Engineer: The target is the bacterial response regulator ArlR, or possibly one domain of it: MKKILLIEDERNLHKVLNDYLQGEEIEIISAFDGEEGIKKAKELKPDVVILDLVLPKIQGMDVLRELKKDEVTKHIPIIIFTNLHDFNAIQESVECGVNCYLLKSDYKIEDLLKRVKQVIK

The starting binder is a nanobody: QVQLVETGGGLVQTGGSLRLSCKASGRTLRYGTMGWFRQAPGKERDFVAKIILIVGITTYADSVKGRFTISRDNASNMVYLLMNNLKPEDTAVYYCAATRAVPVGGTGPEYFDYWGQGTQVTVSS

Predicted complex (target, then binder):
């Protein structure tokens, strides 16, 4: 059973992703803010993190930095899935070594899951 | 949709240089990635180079590092591959490729959504 941690404050995305994955050997772990995301990444050690950079409480870039520096989580693949269209966000994400950066305006849930499956094979 | 058109292929002597160009048209790729692949007869399509368009960060296959340079002109939607010190093993059809994503570590053809028709590069002894 593969585990996806989705760190995303929009609850509808969690529901849609769960609906798409019904009947698959993949479980969604939900986190609705950055604090919860970091905690669950460390405790549950998911196979991949899907991270929105725009989050309440702890900013998504700070979540990324924390996950990539911590020995427990630094090897977990991270896919950025966000509406943030920013030079600095893309540059820092690349430098931190995320697996992929996807813009929500360009990618639907099917496309996101295709990339996730490429990562967790 | 995105359309990609390559130009600049041809015949060149060992040690020579060529510059390939790729024009992108259609939907914008501003936050995406463009690159080059090549396919020799009887071989798989191999990664050559890619560039993340907004930040200009490049990645090269080991076989071309130091000899090839990928660059972009975002205003004209162009990507270039400057190929110096060409060798017979560089002979291939060169394909421009693009994706609207930023596949940071991914260099396989499966990471790219749009492809040109290719341009032939032949390096003679």
């Amino acid at each position: 059973m593969k585990k996806i941690l989705l760190i995303e404050d929009e609850r509808n995305l969690h529901k849609v992703l769960n609906d798409y994955l019904q009947g698959e050997e993949i479980e969604i772990i939900s986190a609705f803010d950055g604090e919860e995301g970091i905690k669950k990444a460390k405790e549950l050690k998911p196979d991949v993190v899907i991270l929105d950079l725009v989050l309440p409480k702890i900013q998504g870039m700070d979540v990324l930095r924390e996950l990539k520096k911590d020995e427990v989580t630094k090897h977990i693949p991270i896919i950025i899935f966000t509406n943030l269209h920013d030079f600095n966000a893309i540059q820092e994400s690349v430098e931190c070594g995320v697996n992929c950066y996807l813009l929500k305006s360009d990618y639907k849930i099917e496309d996101l899951l295709k990339r996730v499956k490429q990562v967790i094979k | 949709q995105v359309q990609l058109v390559e130009t600049g292929g041809g015949l060149v002597q060992t040690g020579g240089s060529l510059r390939l160009s790729c024009k992108a048209s259609g939907r914008t790729l501003r936050y995406g990635t463009m690159g080059w692949f090549r396919q020799a007869p009887g071989k798989e399509r191999d990664f050559v180079a890619k560039i993340i368009l907004i930040v200009g960060i490049t990645t090269y296959a080991d076989s071309v590092k130091g000899r090839f340079t990928i660059s972009r002109d975002n205003a004209s939607n162009m990507v270039y591959l400057l190929m110096n010190n060409l060798k017979p093993e560089d002979t291939a059809v060169y394909y421009c490729a693009a994706t609207r994503a930023v596949p940071v570590g991914g260099t396989g053809p499966e990471y790219f959504d749009y492809w040109g028709q290719g341009t032939q590069v032949t390096v003679s002894s």

Where does it sit?

Analyst: CDR2 meets the target's helical residues Phe87, Ile90, Gln91 and Val94. CDR3 pairs backbone to backbone with target Asn99 and Tyr101, and reaches Asp106, Tyr107 and Arg115. Numbering runs sequentially along each chain, not by an antibody scheme. Every structure and binding verdict here comes from calculation, not measurement.

Engineer: What happens with Thr99Ser and Tyr111Asp, both in the binder's CDR3?

Analyst: Predicted affinity falls. Thr99 hydrogen-bonds to target Tyr107 and Arg115, while serine keeps only the Arg115 bond. Tyr111 grazes target Arg115 and Gln118, and aspartate makes a backbone hydrogen bond to Arg115. Either mutation could be responsible, and neither is kept.

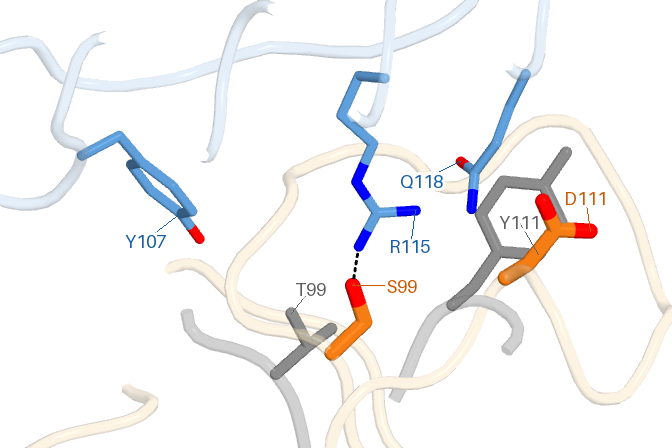
Tyr111Asp and Thr99Ser beside target Tyr107, Arg115 and Gln118, with old side chains gray, new ones orange and target residues blue. Only one of the repeated predictions is pictured each time, with dashes for its possible hydrogen bonds; the discussion ignores those that don't recur across predictions.

Engineer: And Arg27Lys in CDR1, with Ile57Leu in CDR2?

Analyst: The prediction is about level, so the starting sequence remains the working design. Arg27 forms a salt bridge with target Asp106, whereas lysine finds no lasting partner. Leu57 has less contact with target Val94 than isoleucine does. Neither original contact seems essential, though shifts elsewhere may compensate.

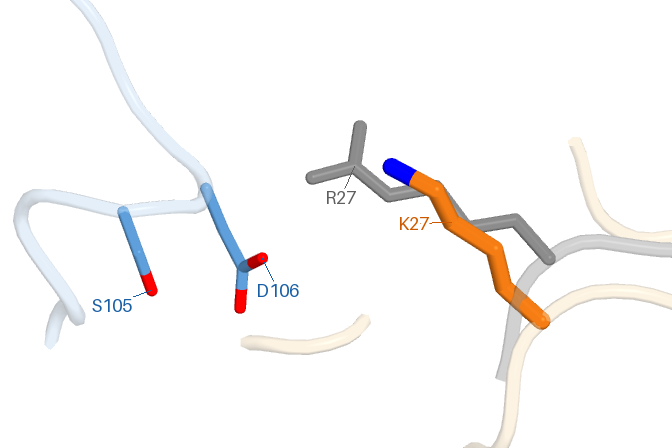
Arg27Lys near target Ser105 and Asp106.

Engineer: What about Gly105Asn with Tyr111Arg, in CDR3?

Analyst: The modelled interaction gets stronger. Gly105 only brushes target Asn99, but asparagine pairs with its backbone and hydrogen-bonds to the backbone of target Gly97. Arg111 replaces tyrosine's glancing contacts with a hydrogen bond to Asn99 and a backbone bond to target Arg115. Both plausibly help secure the loop, though I can't divide the credit. Both enter the working design.

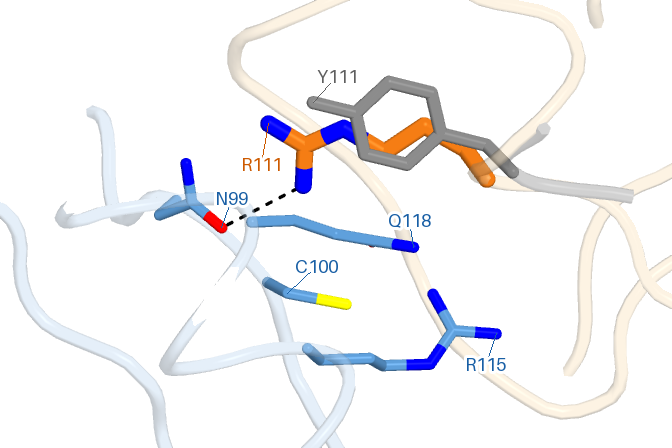
Tyr111Arg among target Asn99, Cys100, Arg115 and Gln118.

Engineer: Suppose that position then reverses its charge, with Arg111Asp?

Analyst: That is disfavored by the calculation. Aspartate keeps the backbone bond to target Arg115 and adds a salt bridge with it, but loses arginine's hydrogen bond to target Asn99. Binder Val102 also loses contact with target Ile90. The salt bridge apparently doesn't cover those losses here, so Arg111 stays.

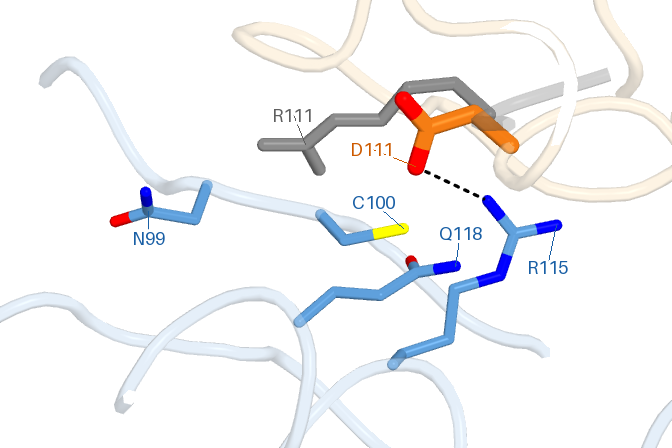
Arg111Asp with target Asn99, Cys100, Arg115 and Gln118.

Engineer: How does Pro103Ile fare, in the middle of CDR3?

Analyst: Predicted affinity rises, and the mutation is carried forward. The contacts hardly explain why: both residues skim target Asn99 and Cys100, and isoleucine adds only a faint touch on Arg115. Removing proline's ring may let this stretch settle better along the target strand, but that is an inference.

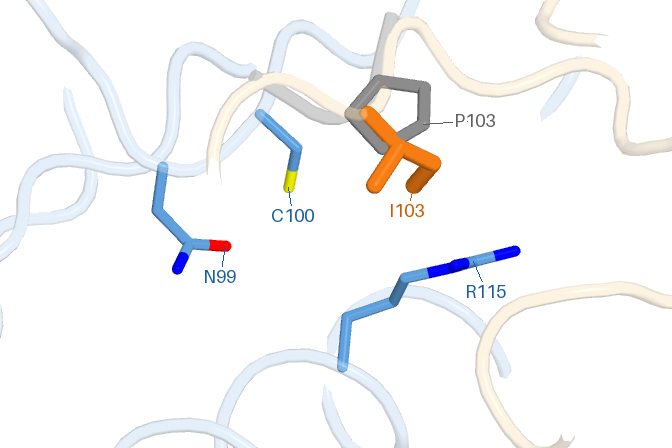
Pro103Ile next to target Asn99, Cys100 and Arg115.

Engineer: And next door, Val102Ile?

Analyst: This variant comes out ahead in the prediction and becomes the working design. Both residues rest against target Ile90 and Tyr101 and pair with the Tyr101 backbone. Isoleucine's extra carbon probably fills that hydrophobic space more fully. Binder Asp113 also gains a salt bridge with target Lys114, which may contribute.

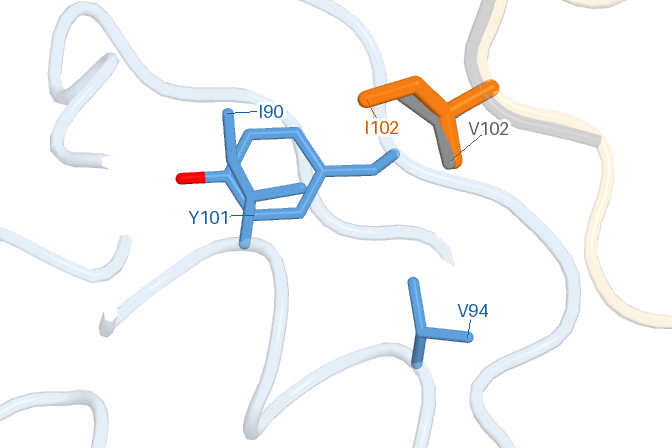
Val102Ile against target Ile90, Val94 and Tyr101.

Engineer: What does Ile102Asn do at the same spot?

Analyst: Predicted affinity is far lower, so isoleucine stays. Asparagine retains the same target partners and the backbone pairing, but puts a polar amide against a hydrophobic surface, which probably costs water interactions it cannot replace. The surrounding loop loosens too: binder Ala101, Val104 and Asn105 lose contacts with target Tyr107, Asn99 and Val98, respectively.

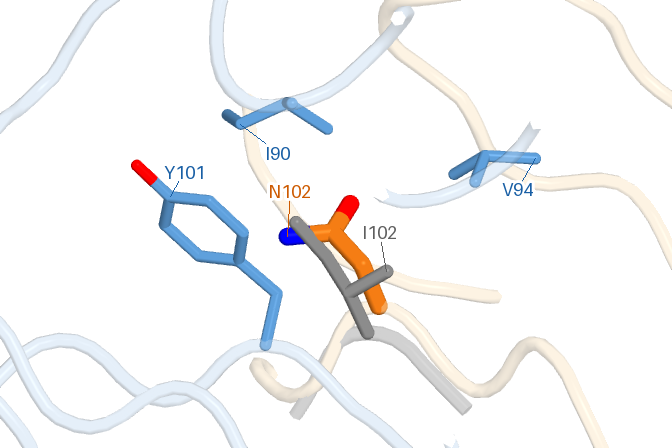
Ile102Asn facing target Ile90, Val94 and Tyr101.

Engineer: How does Arg111Asp look now that the binder has isoleucines at 102 and 103?

Analyst: The modelled interaction is essentially unchanged, and arginine is retained. Here Arg111 hydrogen-bonds to target Asn99 and Gln118 but sits near the like charge of target Arg115. Aspartate trades those bonds and that repulsion for a salt bridge, while binder Asn105 loses bonds to the backbone of target Gly97 and Val98. The effects seem to cancel this time, suggesting that the result depends on the surrounding loop.

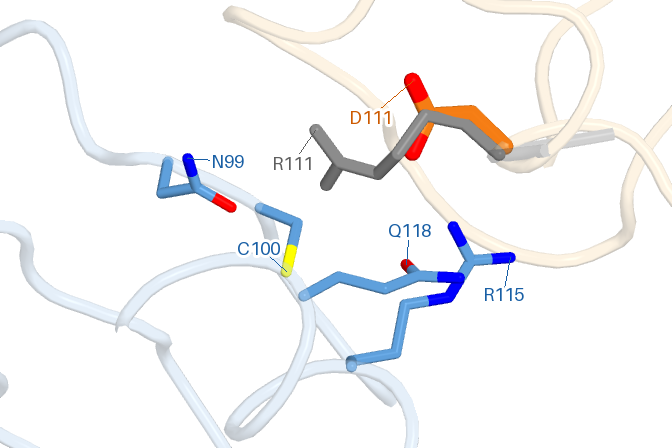
Arg111Asp in the updated loop, with target Asn99, Cys100, Arg115 and Gln118.

Engineer: What about Thr99Tyr in the binder?

Analyst: Predicted affinity falls sharply, and the variant is set aside. Tyrosine preserves threonine's hydrogen bond to target Arg115 and lays its ring against Tyr107 and Arg115. However, binder Arg100 loses its salt bridge with target Asp106, and Arg111 loses its bond to target Gln118. The bulky ring probably displaces the loop.

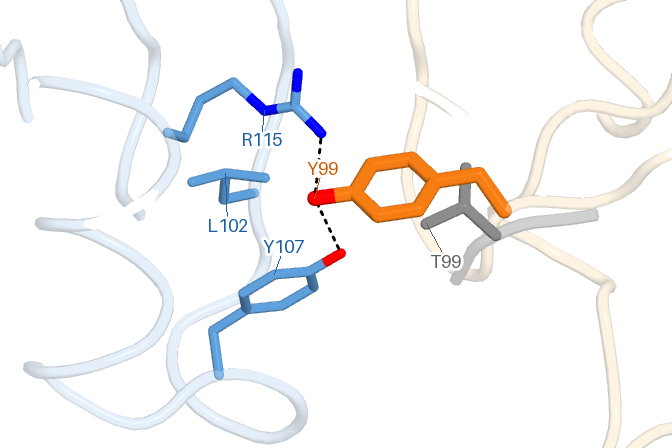
Thr99Tyr beside target Leu102, Tyr107 and Arg115.

Engineer: And Ile52Trp in CDR2, together with Val104Phe in CDR3?

Analyst: The pair comes out far behind in the prediction, and both are dropped. Trp52 contacts target Val94, as isoleucine does. Val104 nestles against target Val94, Gly97, Val98 and Asn99 and pairs with the Asn99 backbone, whereas phenylalanine loses that pairing and merely grazes Asn99 and Cys100. I suspect the ring doesn't fit, although the tryptophan may share the blame.

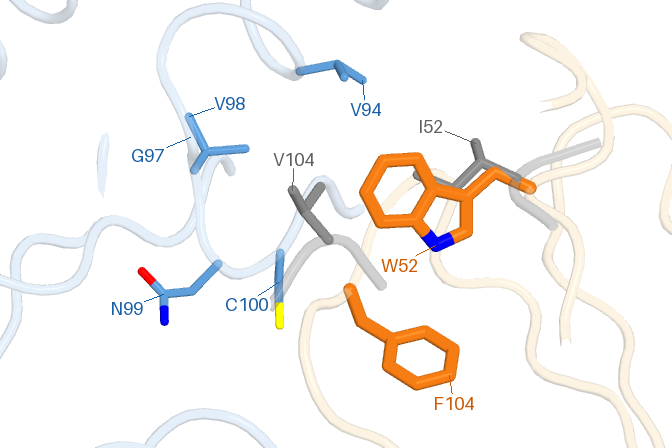
Val104Phe and Ile52Trp with target Val94, Gly97, Val98, Asn99 and Cys100.

Engineer: What happens with Ile54Ala, in CDR2?

Analyst: The modelled interaction gets weaker, so Ile54 remains. It lies against target Phe87 and Ile90, while alanine scarcely reaches Phe87. The shorter side chain presumably leaves this hydrophobic patch less covered. Farther away, the binder also loses polar contacts with target Gln118 and Lys114.

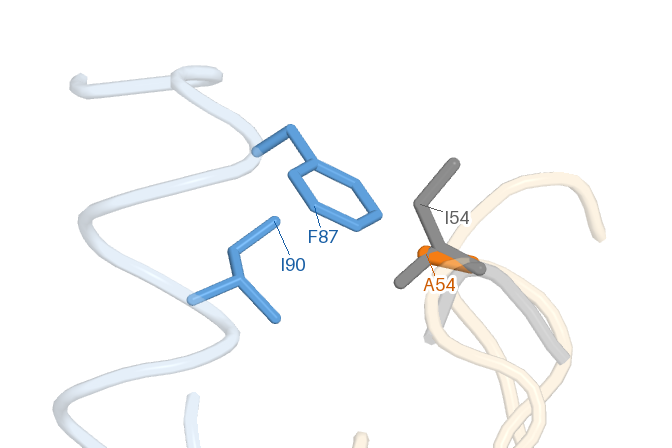
Ile54Ala near target Phe87 and Ile90.

Engineer: And its neighbor, Val55Leu?

Analyst: Leucine is favored by the calculation and joins the working design. Valine contacts target Phe87 and Gln91, and leucine extends that reach to Ile90 and Val94. Binder Ile57 loses its own contact with Val94, but broader coverage of the helix appears to outweigh that.

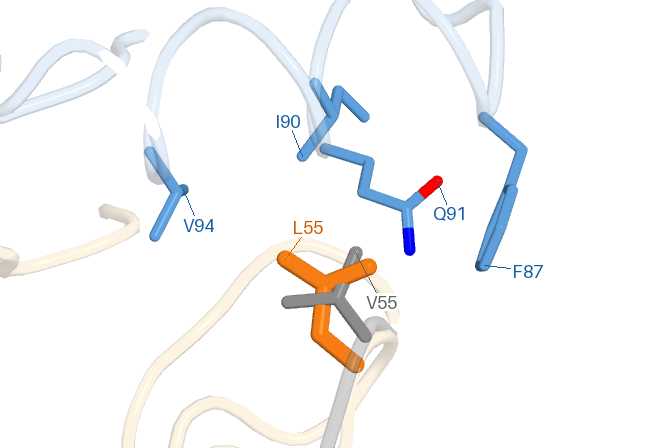
Val55Leu along target Phe87, Ile90, Gln91 and Val94.

Engineer: Back in CDR3, what does Thr99Val give?

Analyst: Predicted affinity is higher, and valine is adopted. In this working design threonine hydrogen-bonds to target Tyr107 and Arg115, while valine only lightly touches them, so the contacts don't explain the gain. Valine keeps threonine's compact, branched shape, which serine and tyrosine both lack. That shape may matter more than the hydroxyl.

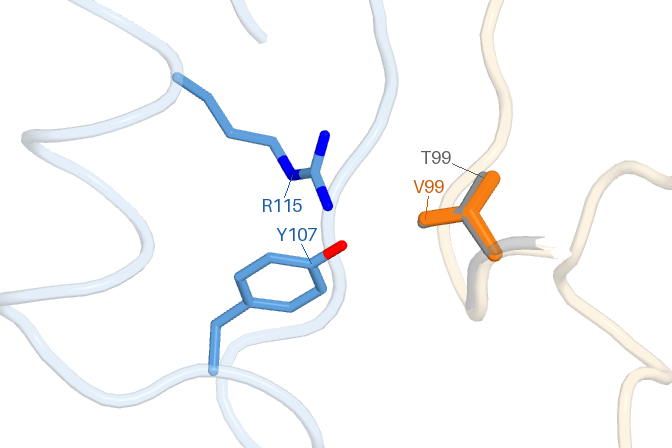
Thr99Val beside target Tyr107 and Arg115.

Engineer: How about the binder's Ala101Val?

Analyst: Predicted affinity hardly moves, so alanine stays. It contacts target Tyr107, and valine adds Cys100, Leu102 and Arg115. Binder Arg100 also gains a backbone hydrogen bond to Tyr107. There seems to be room for valine, but the additional contacts bring no clear benefit.

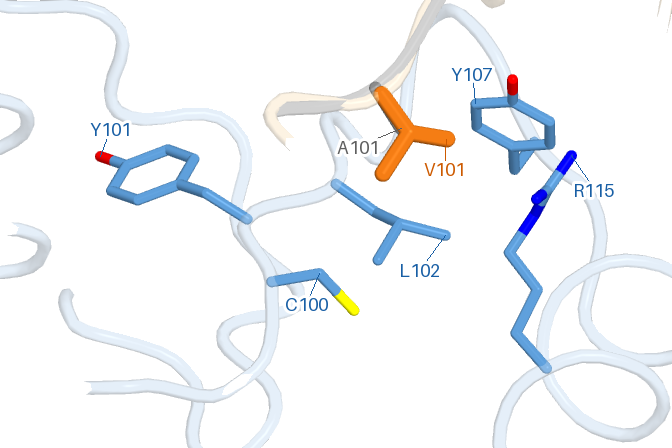
Ala101Val among target Cys100, Tyr101, Leu102, Tyr107 and Arg115.

Engineer: And Ile102Leu combined with Arg111Gly?

Analyst: This variant comes out behind in the prediction, and neither mutation is kept. Leucine holds on to target Tyr101, including the backbone pairing, but loses Ile90. Glycine keeps the backbone bond to target Arg115 and removes the charge repulsion, but gives up the bond to target Asn99. Binder Asp113 also loses its salt bridge with Arg115. Either mutation could account for the decline.

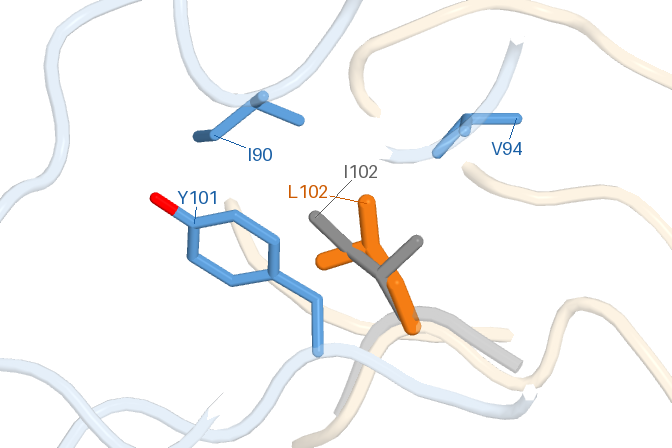
Ile102Leu with target Ile90, Val94 and Tyr101.

Engineer: Which design is best overall?

Analyst: The one carrying Val55Leu, Thr99Val, Val102Ile, Pro103Ile, Gly105Asn and Tyr111Arg. Its predicted affinity is far higher than at the start, and its interface is modelled with confidence: QVQLVETGGGLVQTGGSLRLSCKASGRTLRYGTMGWFRQAPGKERDFVAKIILILGITTYADSVKGRFTISRDNASNMVYLLMNNLKPEDTAVYYCAAVRAIIVNGTGPERFDYWGQGTQVTVSS

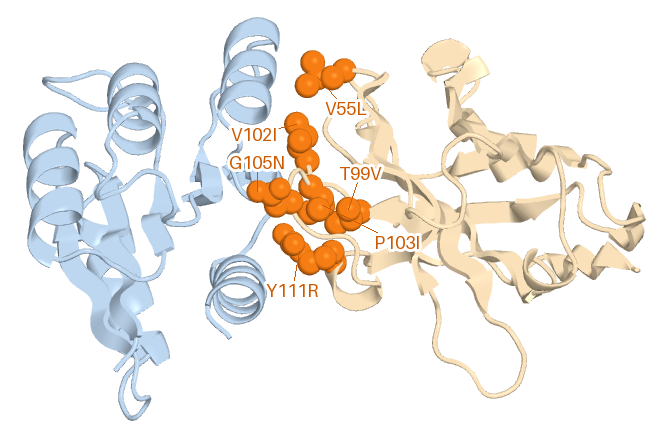
The final complex, with the target pale blue, the binder pale orange and side chains that differ from the start as orange spheres.

Engineer: So what does this target want from a binder?

Analyst: The predictions favor aliphatic side chains over the target's Phe87, Ile90, Val94 and Tyr101, supplied by binder Ile54, Leu55, Ile102 and Val104. They favor a CDR3 that pairs with the target backbone at Tyr101 and Asn99, through binder positions 102, 104 and 105, with isoleucine rather than proline at 103 and compact valine at 99.

Around that core, the modelled interface has binder Tyr31 against target His85, Ile90 and Leu103, and salt bridges from binder Arg100 to target Asp106 and from binder Asp113 to target Arg115. Binder Asn105 and Arg111 are favored as a pair, and aspartate at 111 offers no advantage despite its salt bridge.

The calculations argue against polar asparagine at binder position 102, shortening 54 to alanine, and a bulky ring at 99. They also disfavor large aromatics at 52 and 104, though those appear only together. Overall, they favor a close hydrophobic fit that leaves the backbone pairing intact.